Student: The target is antibiotic biosynthesis monooxygenase from Bacillales: MIIVHANLQIKPDQEEAFLREVKAVIEATRKEEGNLSYELKKSVDQEHHYTMIELWKDMEAAQSHNTSEHFASFVNQARSLLAAPMELNLYKAERIQL

The starting binder is a nanobody, numbered sequentially along its chain: QVQLQESGGGSVQAGGSLRLSCVASGSITKIRFMDWYRQAPGKQRELVAGISSDGDIIYGDFVKGRFTISRDNAKNTVYLQMDSLKPEDTAVYYCAAFVLTPSGFNGYYWGHGTQVTVSS

Predicted starting complex, target first:
Amino acid sequence: MIIVHANLQIKPDQEEAFLREVKAVIEATRKEEGNLSYELKKSVDQEHHYTMIELWKDMEAAQSHNTSEHFASFVNQARSLLAAPMELNLYKAERIQL
Amino acid sequence: QVQLQESGGGSVQAGGSLRLSCVASGSITKIRFMDWYRQAPGKQRELVAGISSDGDIIYGDFVKGRFTISRDNAKNTVYLQMDSLKPEDTAVYYCAAFVLTPSGFNGYYWGHGTQVTVSS
């Protein structure tokens, strides 16, 4: 299982525009066969900070997402809305059953 | 391995001009976009200008028509023409690229930075 954290710092006056732009990539990504989860989370204590939390079945699914048009379009459209460059962190992980 | 190398920085008087260059090299499947950022002491990096593989151009709000981004497709090179320079433009200027590598993943790659100093 591949976990991705995309950390996003949004310009204060661009938050509404960002939330509009992100809807399309969320909807398209959740239709990808290897997508297990795709959730945008807002920080409670860092204003205008968001993280996209992504779970992918395997490396191939994560790679397919990275080459998709909806991902490329979102990154290109959103980068002018960010206060800082996007941070991408990838982890290889197994879910621990409790 | 993707490397970005900036050049063309230096010192200039207010109202002057400089032209920055950035060359991308290494293991590249596709450059999604190349951008210029700047960072003044004690401040966060901010977007100056960017150009995508499709030719879309963006500018930071502070640019106000003073800077022009362009590409040389044959050289994997992006340029920043900076005109009507002001003392507040003094910063380290960084080239950044969002690149699809043979790994099948996109990543951000950063140059070392080039100093631009504008004296009053």

Tutor: All structures and binding changes here are computed predictions, not laboratory measurements.

Student: What is your best estimate for the binder mutations I to V at position 58, F to K at position 98 and N to S at position 106: do they strengthen, weaken or preserve binding?

Tutor: They weaken it greatly, by this estimate. Originally, I58 in CDR2 rests against target R79, while in CDR3, F98 lies on target F71 and V75, and N106 hydrogen-bonds to target N66. The variant cannot be placed reliably, so its contacts are unknown. A charged lysine probably suits that hydrophobic patch poorly, though any of the mutations could contribute. The starting design remains our template, the best so far.

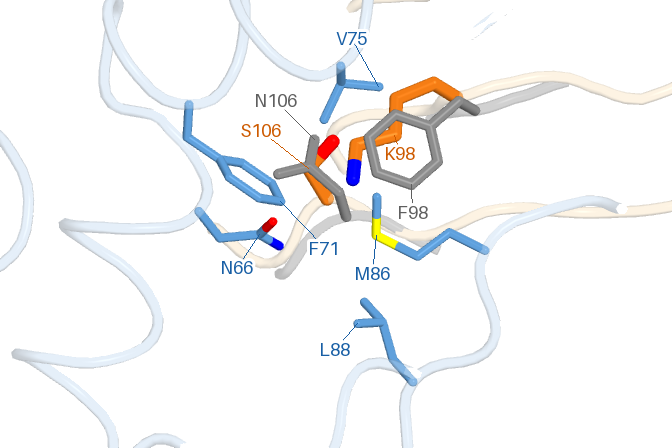
F to K at position 98 and N to S at position 106 near target N66, F71 and V75, with old side chains gray, new ones orange and target residues blue. Dashes in these pictures mark polar contacts in a single prediction; the text follows the consensus of the predictions, so the two can differ.

Student: In which direction do F to Y at position 33 and D to E at position 35 push binding?

Tutor: Downward, in the prediction, so the template stays. In CDR1, Y33 still meets target V75 and R79, and E35 keeps the salt bridge to R79 but loses the aspartate's packing there. Binder Y108 gains target P85. The longer acid or the added hydroxyl may fit less comfortably.

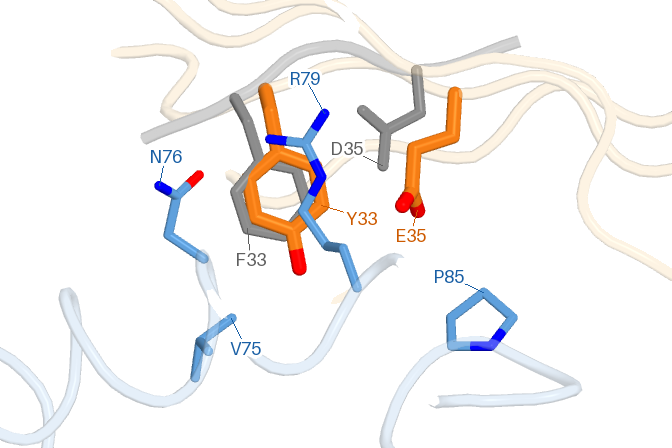
F to Y at position 33 and D to E at position 35, with target V75 and R79.

Student: Do F to W at position 98 and N to Y at position 106 weaken binding?

Tutor: No, they are predicted to strengthen it, and both enter the template. W98 keeps target F71 and V75 and also reaches M86 and L88. Y106 retains the hydrogen bond from its backbone to target N66, trading the asparagine's other bonds for packing against T67. Larger aromatic surfaces plausibly help, though neither mutation is tested alone.

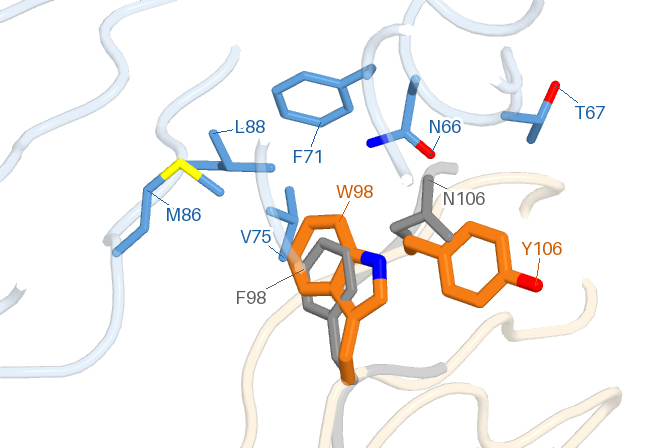
F to W at position 98 and N to Y at position 106, with target T67, F71, V75, M86 and L88.

Student: Does the nanobody bind better with T to R at position 29 and G to T at position 107?

Tutor: Yes, better, as modelled, and both carry forward. Neither old residue has a stable target contact, nor does R29. T107 only grazes target L88, and binder G104 loses a backbone hydrogen bond to target Q63. The contacts do not explain the gain.

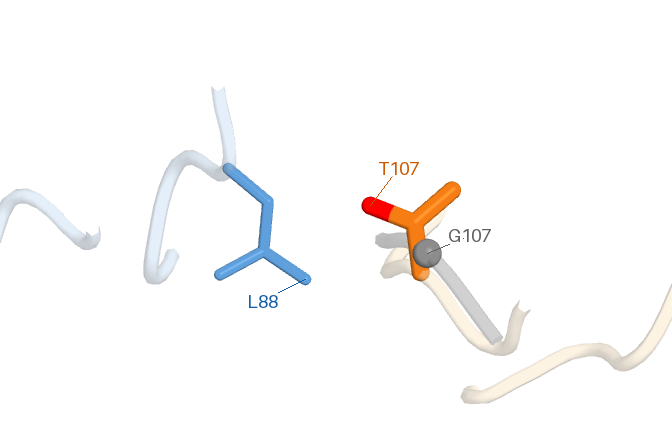
G to T at position 107, with target L88.

Student: Would R to K at position 32, W to F at position 98 and Y to D at position 106 be worth keeping?

Tutor: No, predicted binding declines sharply. K32 lacks the arginine's salt bridge to target E69. F98 holds target V75 but releases F71, and D106 keeps the backbone bond to target N66 without covering T67. Binder F105 also loses target M59. The reduced aromatic packing is a likely cause.

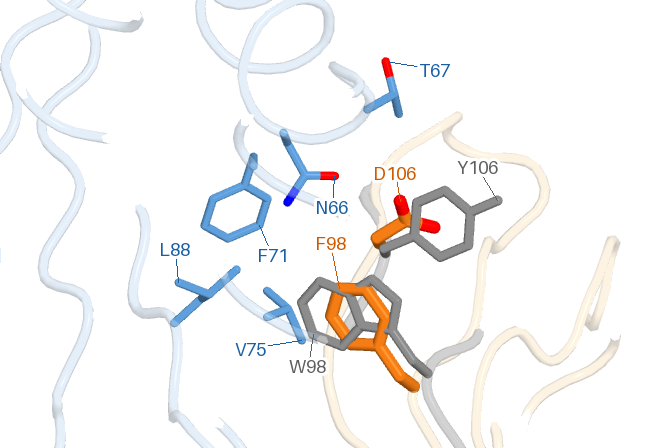
W to F at position 98 and Y to D at position 106, with target N66, T67, F71 and V75.

Student: Do you estimate that F to Y at position 33 and Y to W at position 108 strengthen, weaken or preserve binding?

Tutor: They preserve it, by this estimate, and the template is unchanged. Either ring at position 33 contacts target V75, N76 and R79. Position 108 shifts from target V75 to R79, P85 and M86, but the wider reach brings no net benefit in this pairing.

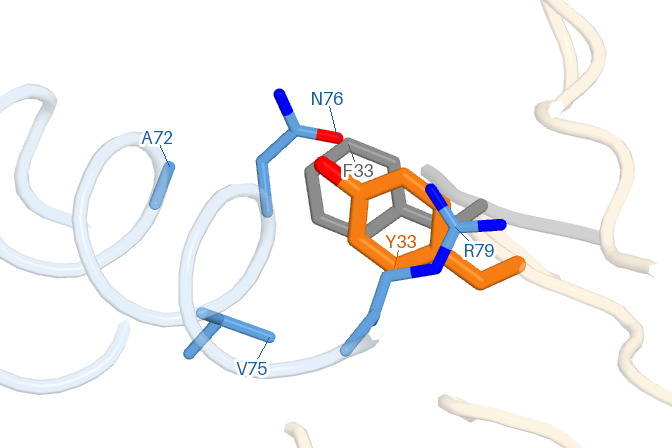
F to Y at position 33, with target V75, N76 and R79.

Student: Which way do F to L at position 105 and Y to V at position 108 move binding?

Tutor: Steeply downward, in the prediction, so neither is kept. In the template, F105 nestles among target M59, A62, Q63, N66 and L90, and Y108 leans on target V75. The variant has no trustworthy bound arrangement. Smaller aliphatic side chains may be unable to fill the space these rings occupy.

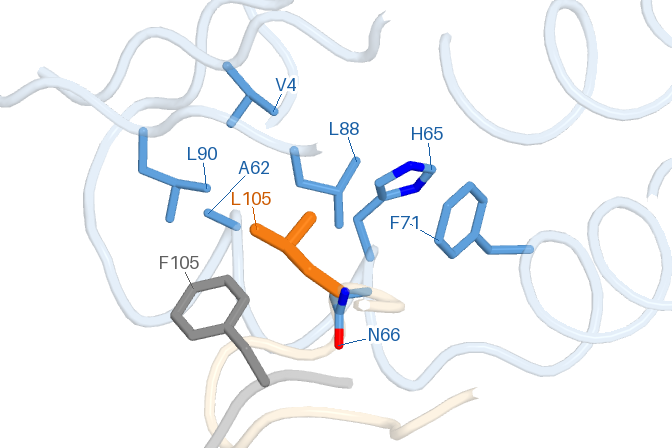
F to L at position 105, laid onto the template's pose, with target A62, N66 and L90.

Student: Do S to D at position 52 and Y to W at position 108 weaken binding?

Tutor: No, computed binding strengthens, and both join the template. W108 keeps target V75 and adds R79 and M86; an indole offers a broad face to both hydrophobic groups and arginine. Position 52 has no lasting contact before or after. Still, W108 brings no gain when paired with Y33, so it cannot take sole credit.

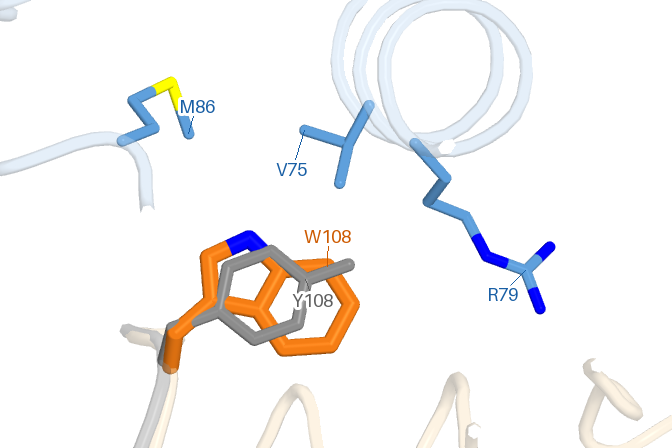
Y to W at position 108, with target V75, R79 and M86.

Student: Is binding better with R to K at position 32 and D to G at position 54?

Tutor: No, it is predicted to be about the same, and the template stands. The salt bridge from R32 to target E69 disappears, while position 54 has no persistent partner either way. That bridge therefore seems dispensable.

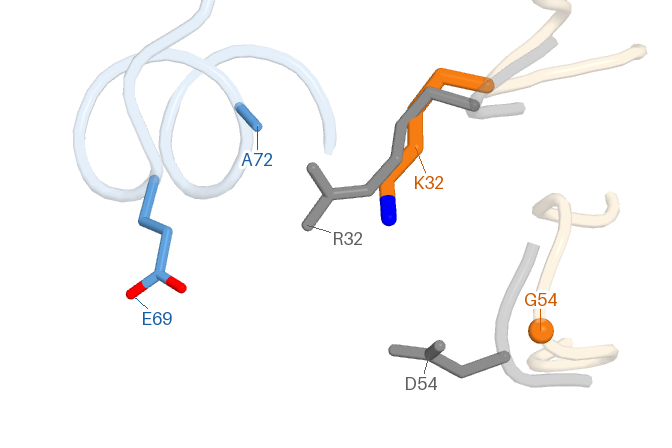
R to K at position 32 and D to G at position 54, with target E69 and A72.

Student: Would F to L at position 33, D to S at position 56 and I to K at position 58 be worth adopting?

Tutor: Yes, modelled binding improves, making this the template. L33 keeps target R79 but gives up V75 and N76. Position 56 makes no stable contact in either form. K58 exchanges packing on target R79 for a hydrogen bond to the backbone of N76, despite sitting near R79's like charge.

Elsewhere, binder D35 gains packing on target R79, and framework Q44 and R45 engage target K11, through packing and a backbone hydrogen bond respectively. Binder W98 loses target M86. The benefit may come from this broader adjustment.

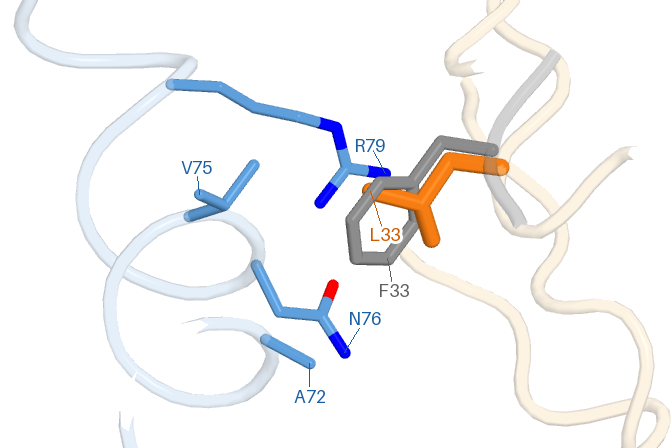
F to L at position 33, with target V75, N76 and R79.

Student: What is your estimate for L to T at position 33 and D to W at position 35: stronger, weaker or preserved binding?

Tutor: Much weaker, by this estimate, so both are dropped. Where L33 packs against target R79, T33 only brushes it and N76. W35 touches R79 but cannot form the salt bridge. Binder Y37 and W108 gain contacts with target R79 and L82 respectively, while K58 loses its bond to target N76 and W98 loses target A72. Removing R79's acidic partner is plausibly costly.

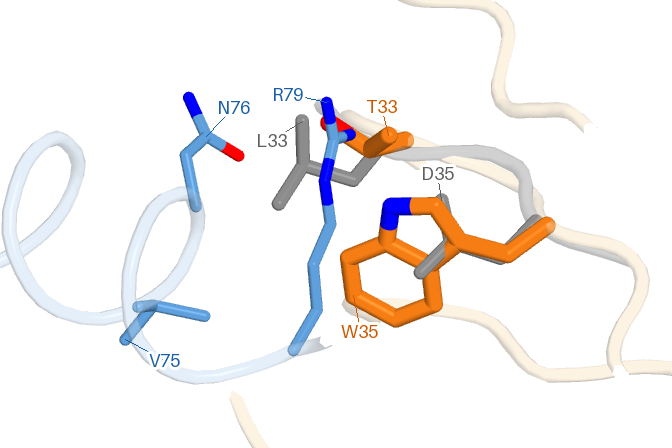
L to T at position 33 and D to W at position 35, with target N76 and R79.

Student: In which direction do G to N at position 104 and F to Q at position 105 push binding?

Tutor: Downward, as computed, and the template holds. Position 104 stays in light contact, but polar Q105 merely skims target M59, Q63 and N66, where phenylalanine packs closely. The framework contacts with target K11 also go, and binder K58 switches its bond from target N76 to Q77. New contacts with target Q9 and N76 apparently do not compensate.

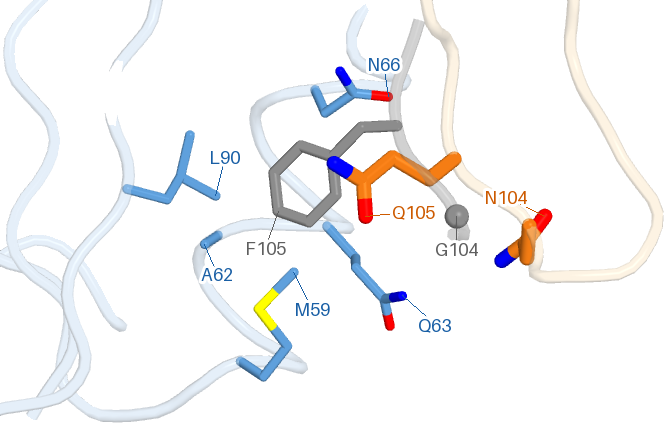
G to N at position 104 and F to Q at position 105, with target M59, Q63 and N66.

Student: Do S to Y at position 103 and F to Y at position 105 weaken binding?

Tutor: Yes, they are expected to, so neither is retained. Y103 keeps the backbone hydrogen bond to target Q63, and Y105 meets the same residues as phenylalanine. The contacts leave this step unexplained, though a partly buried hydroxyl or extra bulk at position 103 could carry a cost.

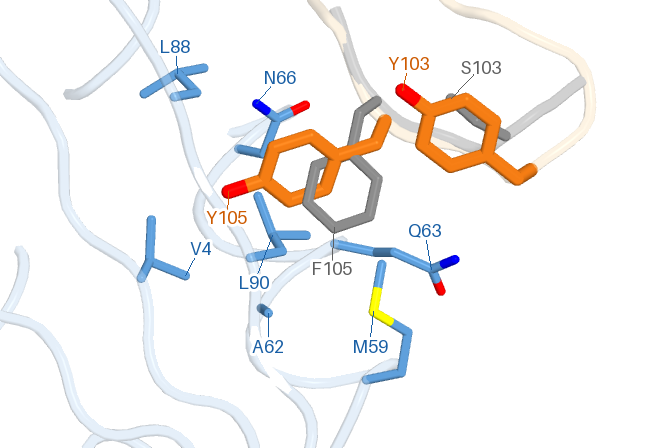
S to Y at position 103 and F to Y at position 105, with target M59, Q63 and L90.

Student: Does the nanobody bind better with G to A at position 104 and F to R at position 105?

Tutor: No, worse, according to the prediction, so we keep the template. A104, like glycine, touches only lightly. R105 retains target N66 and L90 but loses M59, A62 and Q63, suggesting that a flexible, charged chain replaces the ring poorly. Binder L33 gains target N76, but K58's bond there and the contacts with target K11 vanish.

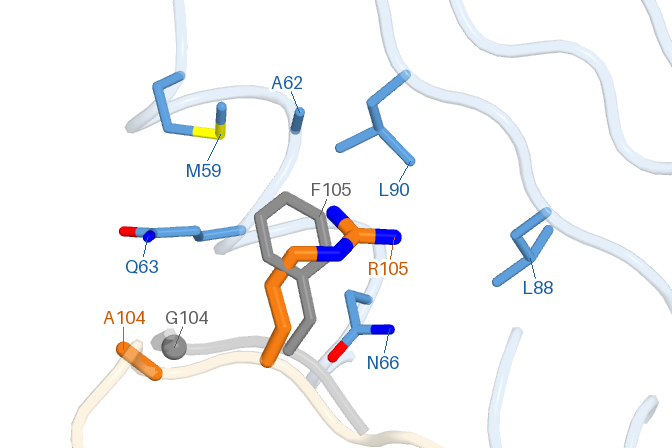
G to A at position 104 and F to R at position 105, with target M59, N66 and L90.

Student: Would L to V at position 100 and F to L at position 105 be worth keeping?

Tutor: No, predicted binding declines. V100 loses a faint contact with target T67, and binder Q44 leaves target K11. L105 keeps target Q63 and N66 but misses M59, A62 and L90, so being hydrophobic is probably not enough here.

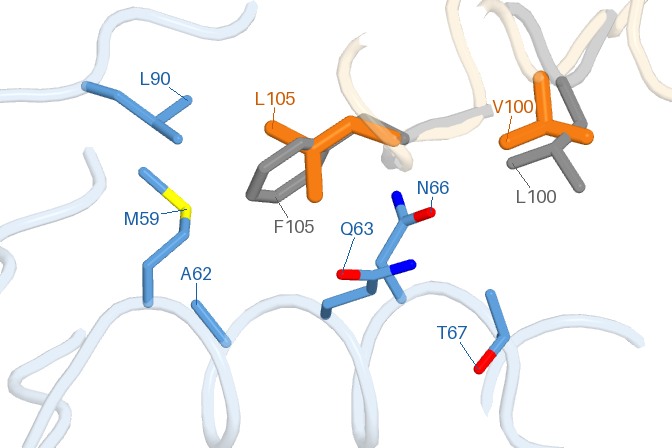
L to V at position 100 and F to L at position 105, with target Q63, N66 and T67.

Student: By your estimate, do K to Q at position 58 and F to W at position 105 strengthen, weaken or preserve binding?

Tutor: They weaken it, by this estimate, and are set aside. Q58 keeps the bond to target N76's backbone, adds one to its side chain and removes the like charge near R79. W105 keeps phenylalanine's partners. Binder L33 gains target N76, while Q44 loses target K11. These contacts do not clearly explain the decline; tryptophan may be too bulky here.

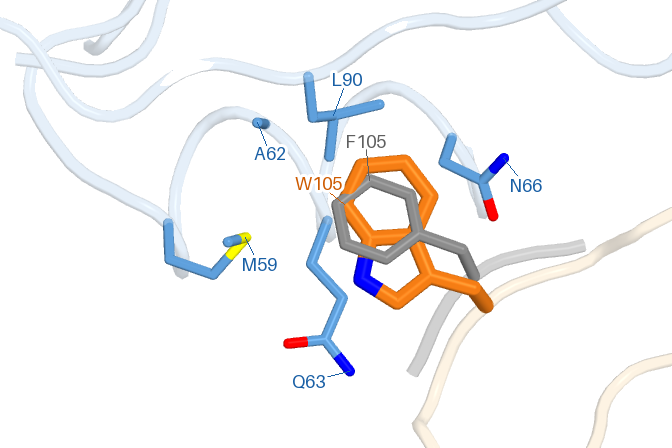
F to W at position 105, with target M59, A62, Q63, N66 and L90.

Student: Which way do L to A at position 33 and W to S at position 108 push binding?

Tutor: Far downward, as modelled, leaving the template unchanged. A33 scarcely reaches target R79, and S108 trades packing on target V75 and R79 for a hydrogen bond to M86's backbone. The contacts with target K11 go too. Shrinking both side chains probably leaves R79 poorly covered.

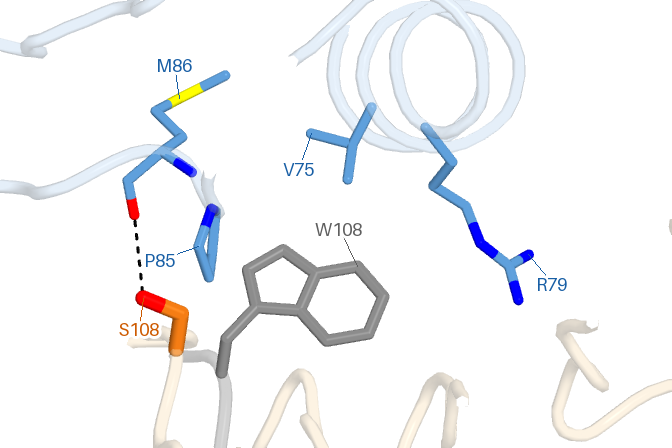
W to S at position 108, with target V75, R79 and M86.

Student: Which design is best overall?

Tutor: The template from step ten, which has a confidently modelled interface and is predicted to bind far better than the start: QVQLQESGGGSVQAGGSLRLSCVASGSIRKIRLMDWYRQAPGKQRELVAGIDSDGSIKYGDFVKGRFTISRDNAKNTVYLQMDSLKPEDTAVYYCAAWVLTPSGFYTWYWGHGTQVTVSS

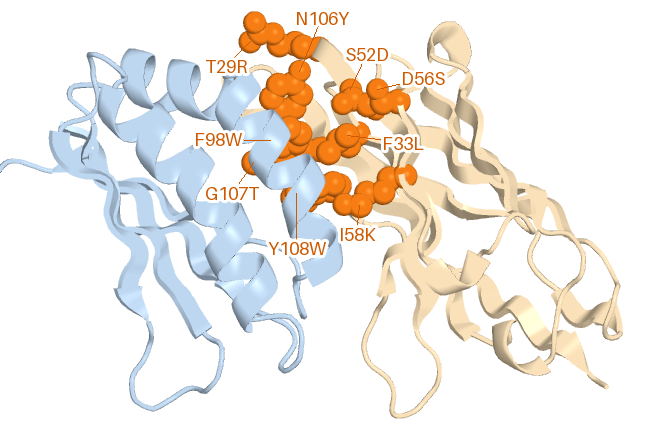
The final complex, with the target pale blue, the binder pale orange and side chains that differ from the start as orange spheres.

Student: What does this target want from a binder?

Tutor: The predictions favor an aromatic CDR3 against the target's helical surface: F105 among target M59, A62, Q63, N66 and L90, W98 on target F71, A72 and V75, Y106 on target T67, and W108 across target V75 and R79. The loop's backbone adds hydrogen bonds to target Q63 and N66. Around target R79, they favor the short acid D35 and hydrophobic packing from position 33, where leucine suffices.

They argue against charges at positions 98 and 106, losing the acid at 35, and shrinking 33 and 108 together. Every variant replacing F105 is predicted to bind worse, even with another aromatic. Since the mutations always come in groups, each of these single-position preferences remains an inference.